# Side-chain changes in a minibinder against a GIY-YIG nuclease family protein

The target was a bacterial GIY-YIG nuclease family protein.

Target sequence: MSLILSGYIFNGPTSLVDYKHTDADGLFAIFYLKYPEKKVADYGVLYIGDTKEIEENPEFPKTHKKYQCWIEKGGHEENLYIGFCPTPGLMPKKKELIKRHLIYKYNPMCNK

Starting binder sequence: NYYKERVLELSKNQTPEARDEAVDLIIELLYEILEDGEHDKKEVEDLKEFLKSIPDEELKWNIEHLIKLLEEMIEEMEAANQ

Predicted complex (target, then binder):
Amino acid sequence: MSLILSGYIFNGPTSLVDYKHTDADGLFAIFYLKYPEKKVADYGVLYIGDTKEIEENPEFPKTHKKYQCWIEKGGHEENLYIGFCPTPGLMPKKKELIKRHLIYKYNPMCNK
Amino acid sequence: NYYKERVLELSKNQTPEARDEAVDLIIELLYEILEDGEHDKKEVEDLKEFLKSIPDEELKWNIEHLIKLLEEMIEEMEAANQ
């Protein structure tokens, strides 16, 4: 299963509470269910980041500086989901351009 | 050049798929501008002039924003090198 943001495929989303650390080079996104009581797969985007942020935080997700924003805006921890967009071998400046483009287009509440 | 010609071609379709492909090509072009580091201002101005020929207004708007991101990244790199 995947979510597509402006042509970029984010694998998942998977529950953030069930997150298992992986050594992925790419981008990640934090999602929330807009209507969690209905169990409809209608996700909003809370945050778009670089997987380097995960590599720098071995206790991810709870140690991420935006974790409290994700909880606040997503409602509760169990309503948070993570997806990954692999970018193996992609040059860092190109990844940064893509990340900034996605942040602009989706205006995630927690990237501000 | 090849990126601009292909983007112009895609912009005539005015479909979401064509816009996504065009954005990917523009990101490749912007990356090349960042990597070169030489003539950035001229290349940015040439790209702004190219936008005037784009018939797909939604695509044009997305590319205008990408150019602003490029300009921000160039300014950040110049400030870091001082």
């Amino acid at each position: 299963m995947s979510l597509i943001l402006s042509g970029y495929i984010f694998n998942g989303p998977t529950s953030l509470v069930d997150y298992k650390h992986t050594d992925a080079d790419g981008l990640f996104a934090i999602f929330y269910l807009k209507y969690p009581e209905k169990k409809v797969a209608d996700y909003g985007v809370l945050y778009i980041g670089d997987t380097k942020e995960i590599e720098e935080n071995p206790e991810f997700p709870k140690t991420h500086k935006k974790y409290q924003c994700w909880i606040e805006k997503g409602g509760h921890e169990e309503n948070l989901y993570i997806g990954f967009c692999p970018t193996p071998g992609l040059m860092p400046k190109k990844k940064e351009l893509i990340k900034r483009h996605l942040i602009y287009k989706y205006n995630p509440m927690c990237n501000k | 050049n090849y990126y601009k010609e292909r983007v112009l071609e895609l912009s005539k379709n005015q479909t979401p798929e064509a816009r996504d492909e065009a954005v990917d090509l523009i990101i490749e072009l912007l990356y090349e501008i960042l990597e070169d580091g030489e003539h950035d201002k001229k290349e940015v101005e040439d790209l702004k002039e190219f936008l005037k020929s784009i018939p797909d207004e939604e695509l044009k708007w997305n590319i205008e924003h990408l150019i602003k991101l490029l300009e921000e990244m160039i300014e950040e790199m110049e400030a870091a090198n001082q």

Every structure and effect reported here was computed by modelling the interface, and none was measured.

## 1. M73D

Under M73D, predicted affinity for the target fell sharply. In the starting design, which served as the first template, M73 on binder helix 4 lay against target E96, L97 and R100. The variant could not be placed reliably, so its contacts were unknown. A short, charged aspartate probably covered L97 poorly and may have been repelled by E96.

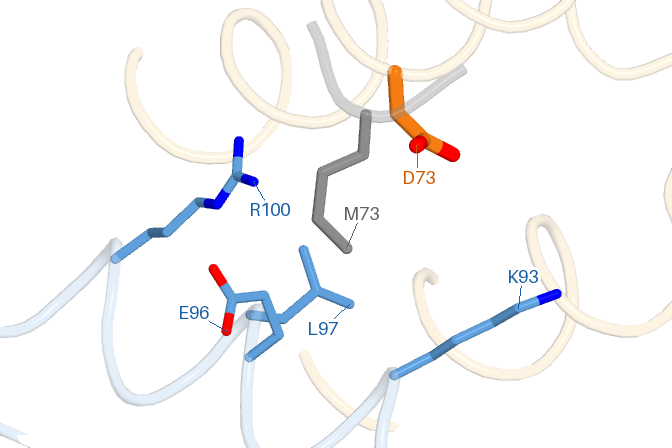
M73D laid onto the template's pose near target K93, E96, L97 and R100, with the old side chain gray, the new one orange and target residues blue. Here and below, any dashes link polar atoms that lie close in one sampled model; the discussion ignores those that don't recur across predictions.

## 2. L34W

With L34W in place, the binder was predicted to bind about as before. L34 on binder helix 2 touched target K93 and L97, whereas tryptophan met only K93. Elsewhere, binder D20 gained a hydrogen bond to target S6 and a salt bridge with target K105, which may have offset the loss. The template kept leucine.

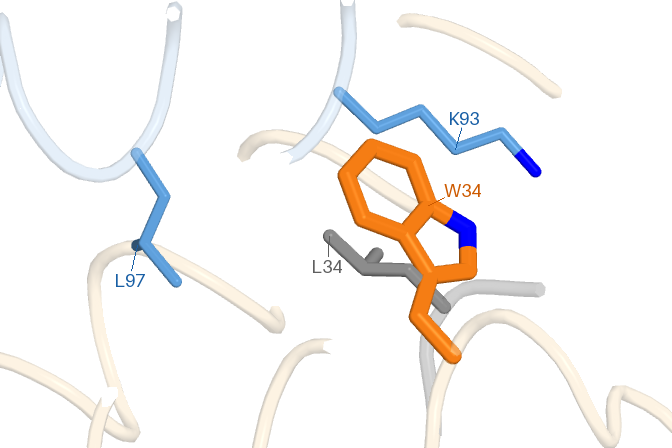
L34W with target K93 and L97.

## 3. M77K

M77K left the modelled strength of the interaction essentially unchanged. The methionine on binder helix 4 rested against target K93, while lysine found no steady partner, suggesting that this contact contributed little. The change was not carried forward.

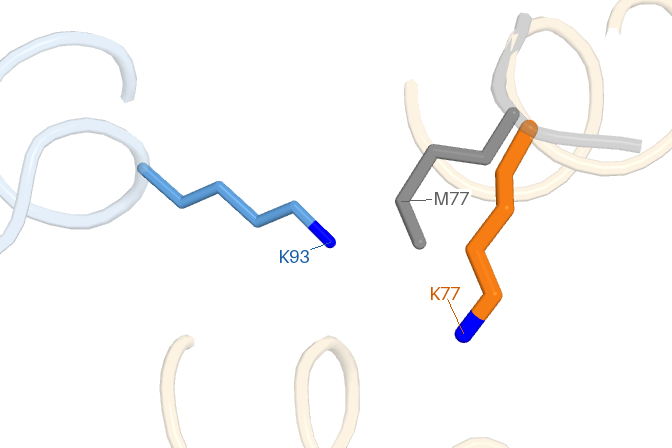
M77K beside target K93.

## 4. E76R

Under E76R, computed affinity dropped steeply. E76 on binder helix 4 had formed a salt bridge with target R100, and the variant gave no dependable binding geometry. Reversing the charge presumably turned an attraction into repulsion between two arginines, and the template retained glutamate.

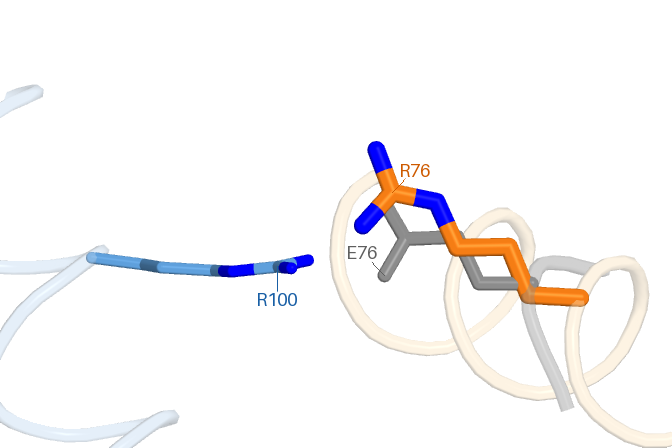
E76R with target R100.

## 5. H65Y

Once H65Y was introduced, the binder was predicted to bind far more loosely. H65 on binder helix 4 lay against target Y104, but the variant's position on the target was uncertain. The longer tyrosine may not have fitted the space available to histidine, which stayed in the template.

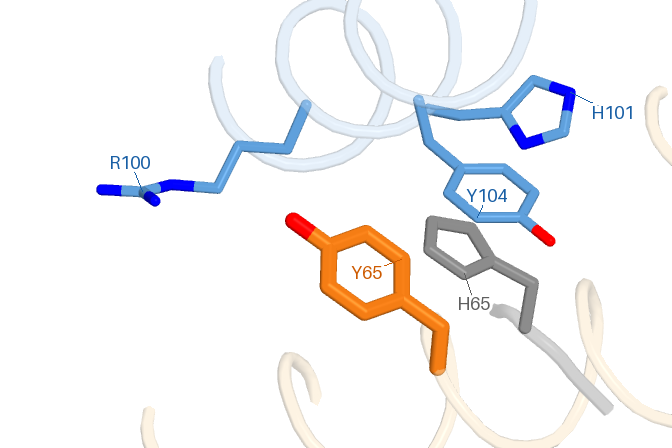
H65Y near target R100, H101 and Y104.

## 6. I27W

The I27W change weakened the predicted interaction. I27 on binder helix 2 nestled against target K94 and I98, and no reliable arrangement emerged with tryptophan. Its bulky ring system was probably hard to accommodate against the target helix. Isoleucine was retained.

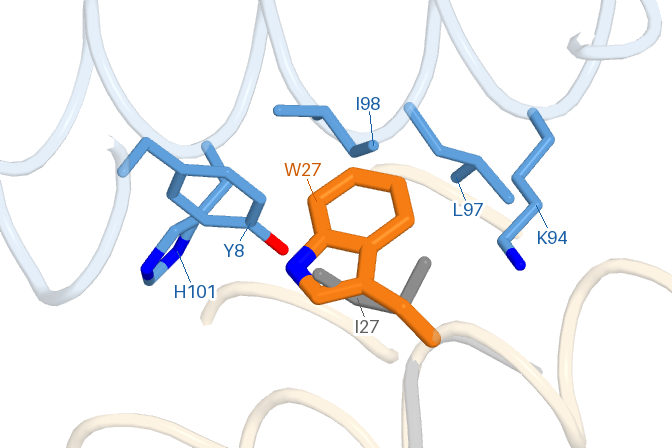
I27W laid onto the template's pose, with target Y8, K94, L97, I98 and H101.

## 7. E28M

Under E28M, expected affinity went down. E28 on binder helix 2 both leaned against target K94 and formed a salt bridge with it. The modelled complex of the variant was too uncertain to assign contacts, but uncharged methionine could not have preserved the bridge, a likely reason for the decline. The template was unchanged.

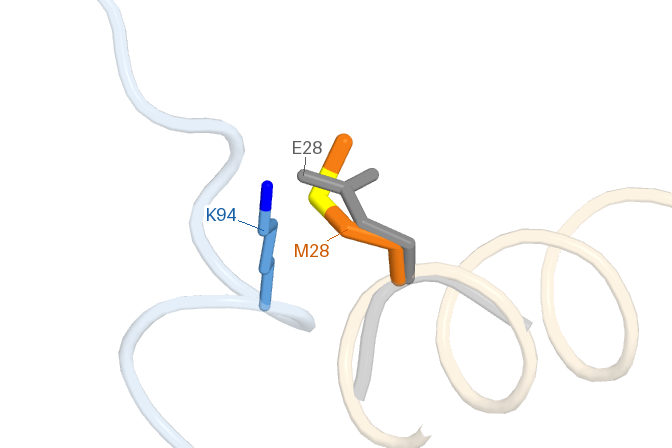
E28M laid onto the template's pose beside target K94.

## 8. Y31V

With Y31V, the binder was predicted to hold the target more tightly. Y31 on binder helix 2 contacted target M91, K93 and K94, and valine kept M91 and K94. In addition, binder E35 reached target M91, and binder L69 reached target L97. The smaller side chain may have let its neighbours settle closer to the target. This variant became the template.

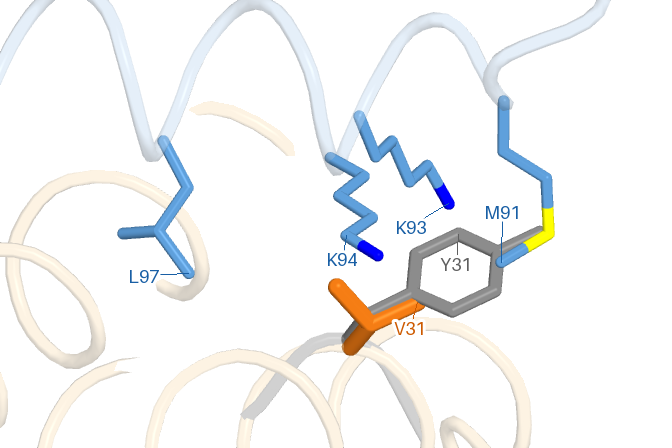
Y31V among target M91, K93, K94 and L97.

## 9. W61N

The effect of W61N was to strengthen the modelled interaction. W61 on binder helix 4 had hydrogen-bonded to target Y104 in the starting design, but in the current template it only grazed that residue, as did asparagine. The contacts therefore did not explain the gain. The template became Y31V+W61N.

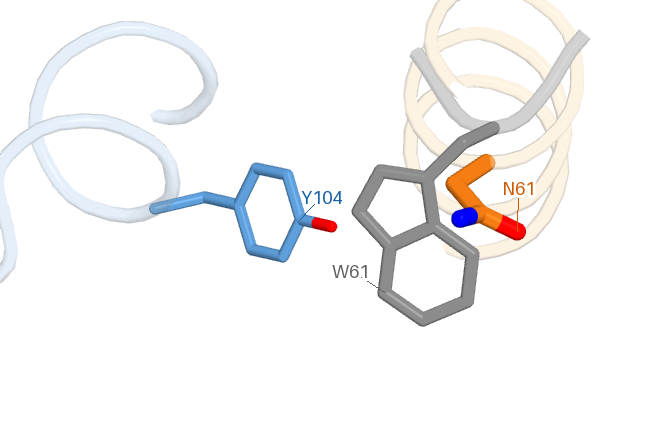
W61N with target Y104.

## 10. D20T

Under D20T, predicted affinity declined. D20 on binder helix 2 sat against S6 in a target loop, whereas threonine made only glancing contact with target S6 and G7. Looser contact with the loop, or the loss of negative charge near a largely basic surface, may have been responsible. The template kept aspartate.

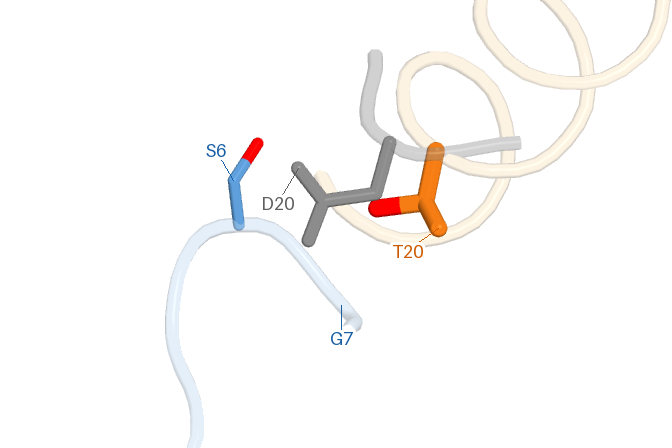
D20T beside target S6 and G7.

## 11. L69Y

Once L69Y was made, the binder was expected to bind more loosely. In the template, L69 on binder helix 4 touched target R100. Tyrosine spread across target E96, L97 and R100 and hydrogen-bonded to E96, while binder D20 gained a salt bridge with target K105 and binder N62 met target Y104.

However, the salt bridge between binder E76 and target R100 disappeared. Its loss may have outweighed the added contacts, a reading consistent with E76R. The change was set aside.

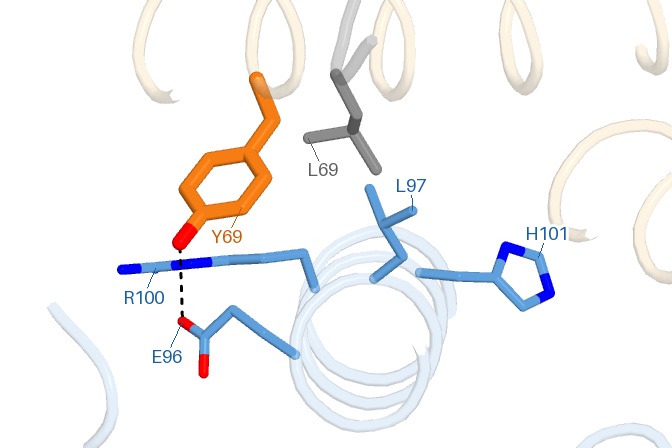
L69Y with target E96, L97, R100 and H101.

## 12. V31I

V31I weakened the computed interaction. At this site on binder helix 2, both side chains touched target M91 and K94, and the variant also gained a salt bridge from binder D20 to target K105. These contacts did not account for the decline. Since valine had now outperformed both tyrosine and isoleucine, the position appeared to prefer a compact side chain, and V31 remained.

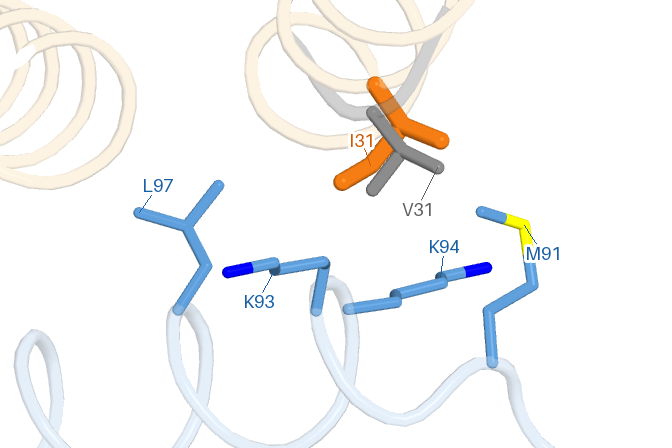
V31I among target M91, K93, K94 and L97.

## 13. N62D

Under N62D, predicted affinity went up. N62 on binder helix 4 rested against target H101. Aspartate preserved that contact and added packing and a salt bridge with target K105. Binder E58 also paired with K105, although binder D24 lost its hydrogen bond to target Y8.

Because asparagine and aspartate are nearly the same size, the gain probably came from placing a negative charge beside the lysine. The template became Y31V+W61N+N62D.

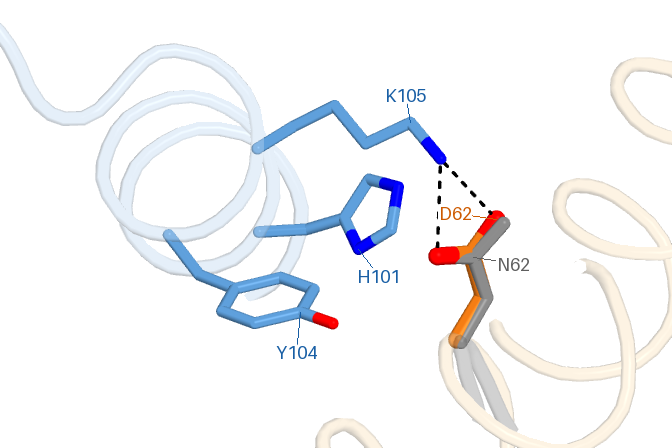
N62D with target H101, Y104 and K105.

## 14. I27Y

Carrying I27Y, the binder was modelled as binding more loosely. I27 on binder helix 2 fitted against target K94, L97 and I98. Tyrosine retained these partners and extended to target H101, forming a hydrogen bond. Binder D24 gained a salt bridge with target K94, and binder V31 reached target K93.

In exchange, binder D20 parted from target S6, binder V23 from target H101, and binder E58 from target K105. Together with I27W, this suggested that a large aromatic ring here disturbed the surrounding fit. The template kept isoleucine.

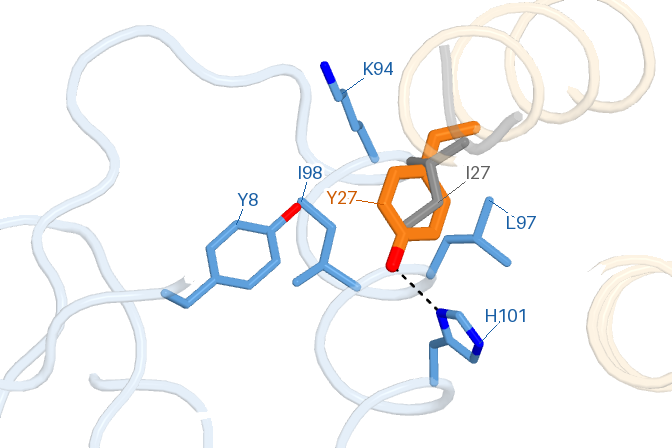
I27Y among target Y8, K94, L97, I98 and H101.

## 15. L66I

The L66I change made the predicted interaction weaker. L66 on binder helix 4 touched target H101, and isoleucine touched target L97 as well. Binder D24 regained its hydrogen bond to target Y8, but binder E58 lost its salt bridge with target K105, and binder D62 no longer met H101. Moving the side-chain branch closer to the backbone may have shifted this stretch of helix against the target. Leucine was retained.

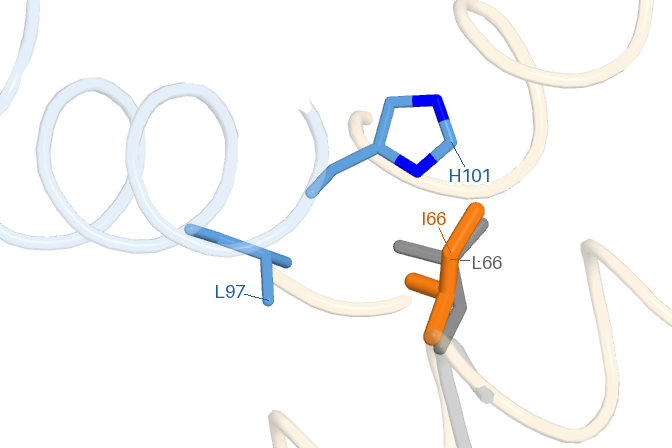
L66I with target L97 and H101.

## 16. E72V

Under E72V, computed affinity held roughly steady. E72 on binder helix 4 formed a salt bridge with target R100, which valine scarcely reached, and binder M73 lost contact with target K93. This bridge seemed dispensable, perhaps because binder E76 still paired with the same arginine. The change was not adopted.

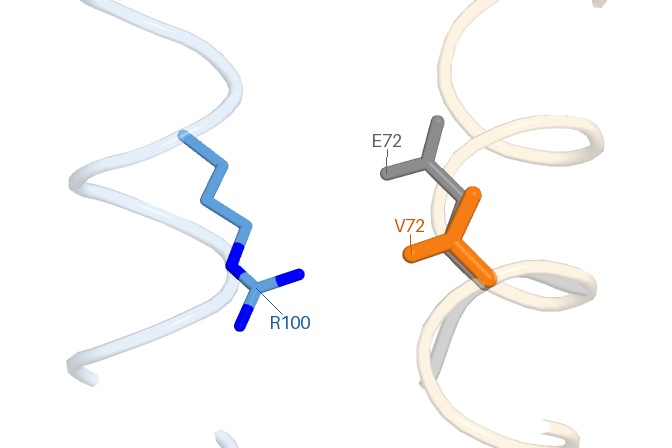
E72V beside target R100.

## 17. E28D

With E28D in place, the binder was predicted to bind more tightly. On binder helix 2, the shorter aspartate gave up glutamate's packing against target K94 but kept the salt bridge. Binder D24 gained its own bridge to K94 and a hydrogen bond to target Y8. Binder V31 came into contact with target K93, while binder M73 lost contact with it.

Taken with E28M, the result suggested that charge mattered more than packing here, and that the shorter acid let D24 share the lysine. E28D joined the template.

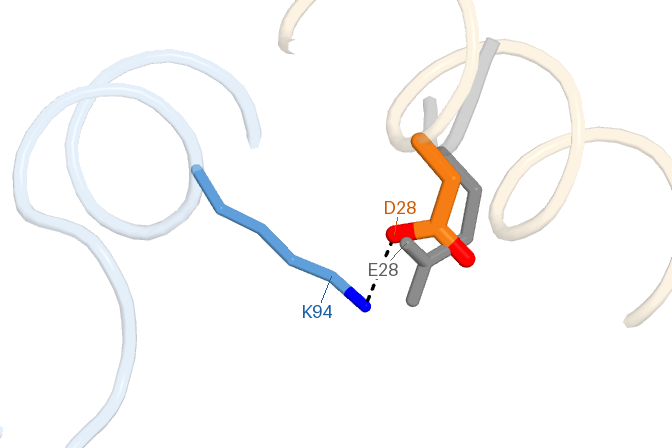
E28D with target K94.

## 18. D20K

D20K weakened the modelled interaction. In this template, D20 on binder helix 2 lay against target S6 and G7 and hydrogen-bonded to the G7 backbone. Lysine touched target S6, G7 and Y8 but lacked that bond. Binder D24 also lost its salt bridge with target K94, and binder V31 its contact with target K93. As with D20T, the likely reading was that a short acid suited this loop better, and aspartate stayed.

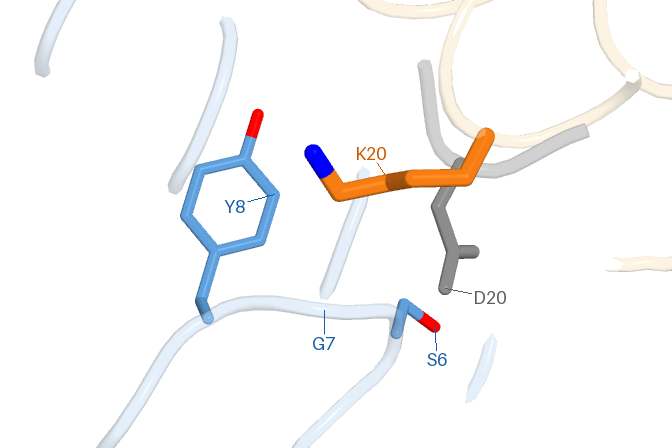
D20K beside target S6, G7 and Y8.

## Final design and target preferences

The best design overall was E28D+Y31V+W61N+N62D. Its interface was modelled with confidence, and its predicted binding was far better than that of the starting design.

Final binder sequence: NYYKERVLELSKNQTPEARDEAVDLIIDLLVEILEDGEHDKKEVEDLKEFLKSIPDEELKNDIEHLIKLLEEMIEEMEAANQ

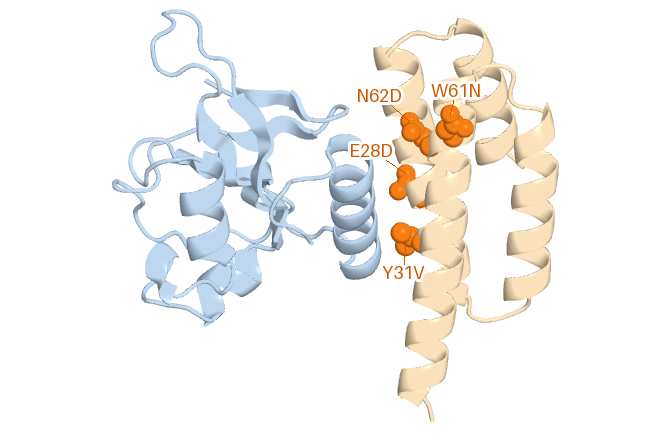
The whole final complex, with the target pale blue, the binder pale orange and the side chains that differ from the start as orange spheres.

The predictions favored a hydrophobic patch on binder helices 2 and 4, laid along the target helix bearing L97, I98 and H101. It comprised binder V23, I27, L30, L66, L69 and M73, although V23 and L30 were never varied. Beside it, a compact valine was preferred at binder position 31, facing target M91 and K94, and histidine was preferred to tyrosine at position 65, facing target Y104. Asparagine outperformed tryptophan at binder position 61 for no evident reason.

Around this patch, the predictions favored acidic side chains: binder D24 and D28 at target K94, binder E58 and D62 at target K105, binder E76 at target R100, and binder D20 at the target's S6–G7 loop. Binder positions 34, 72 and 77 each tolerated the one replacement tried.

The changes to avoid, according to the predictions, were large aromatic rings at binder positions 27 and 69, tyrosine at 65, isoleucine at 31 or 66, aspartate at 73, removal of the acid at 20 or 28, and charge reversal at 76. Added contacts alone did not ensure better predicted binding, which favored modestly sized side chains that preserved the hydrophobic fit and complemented the target's positive charges.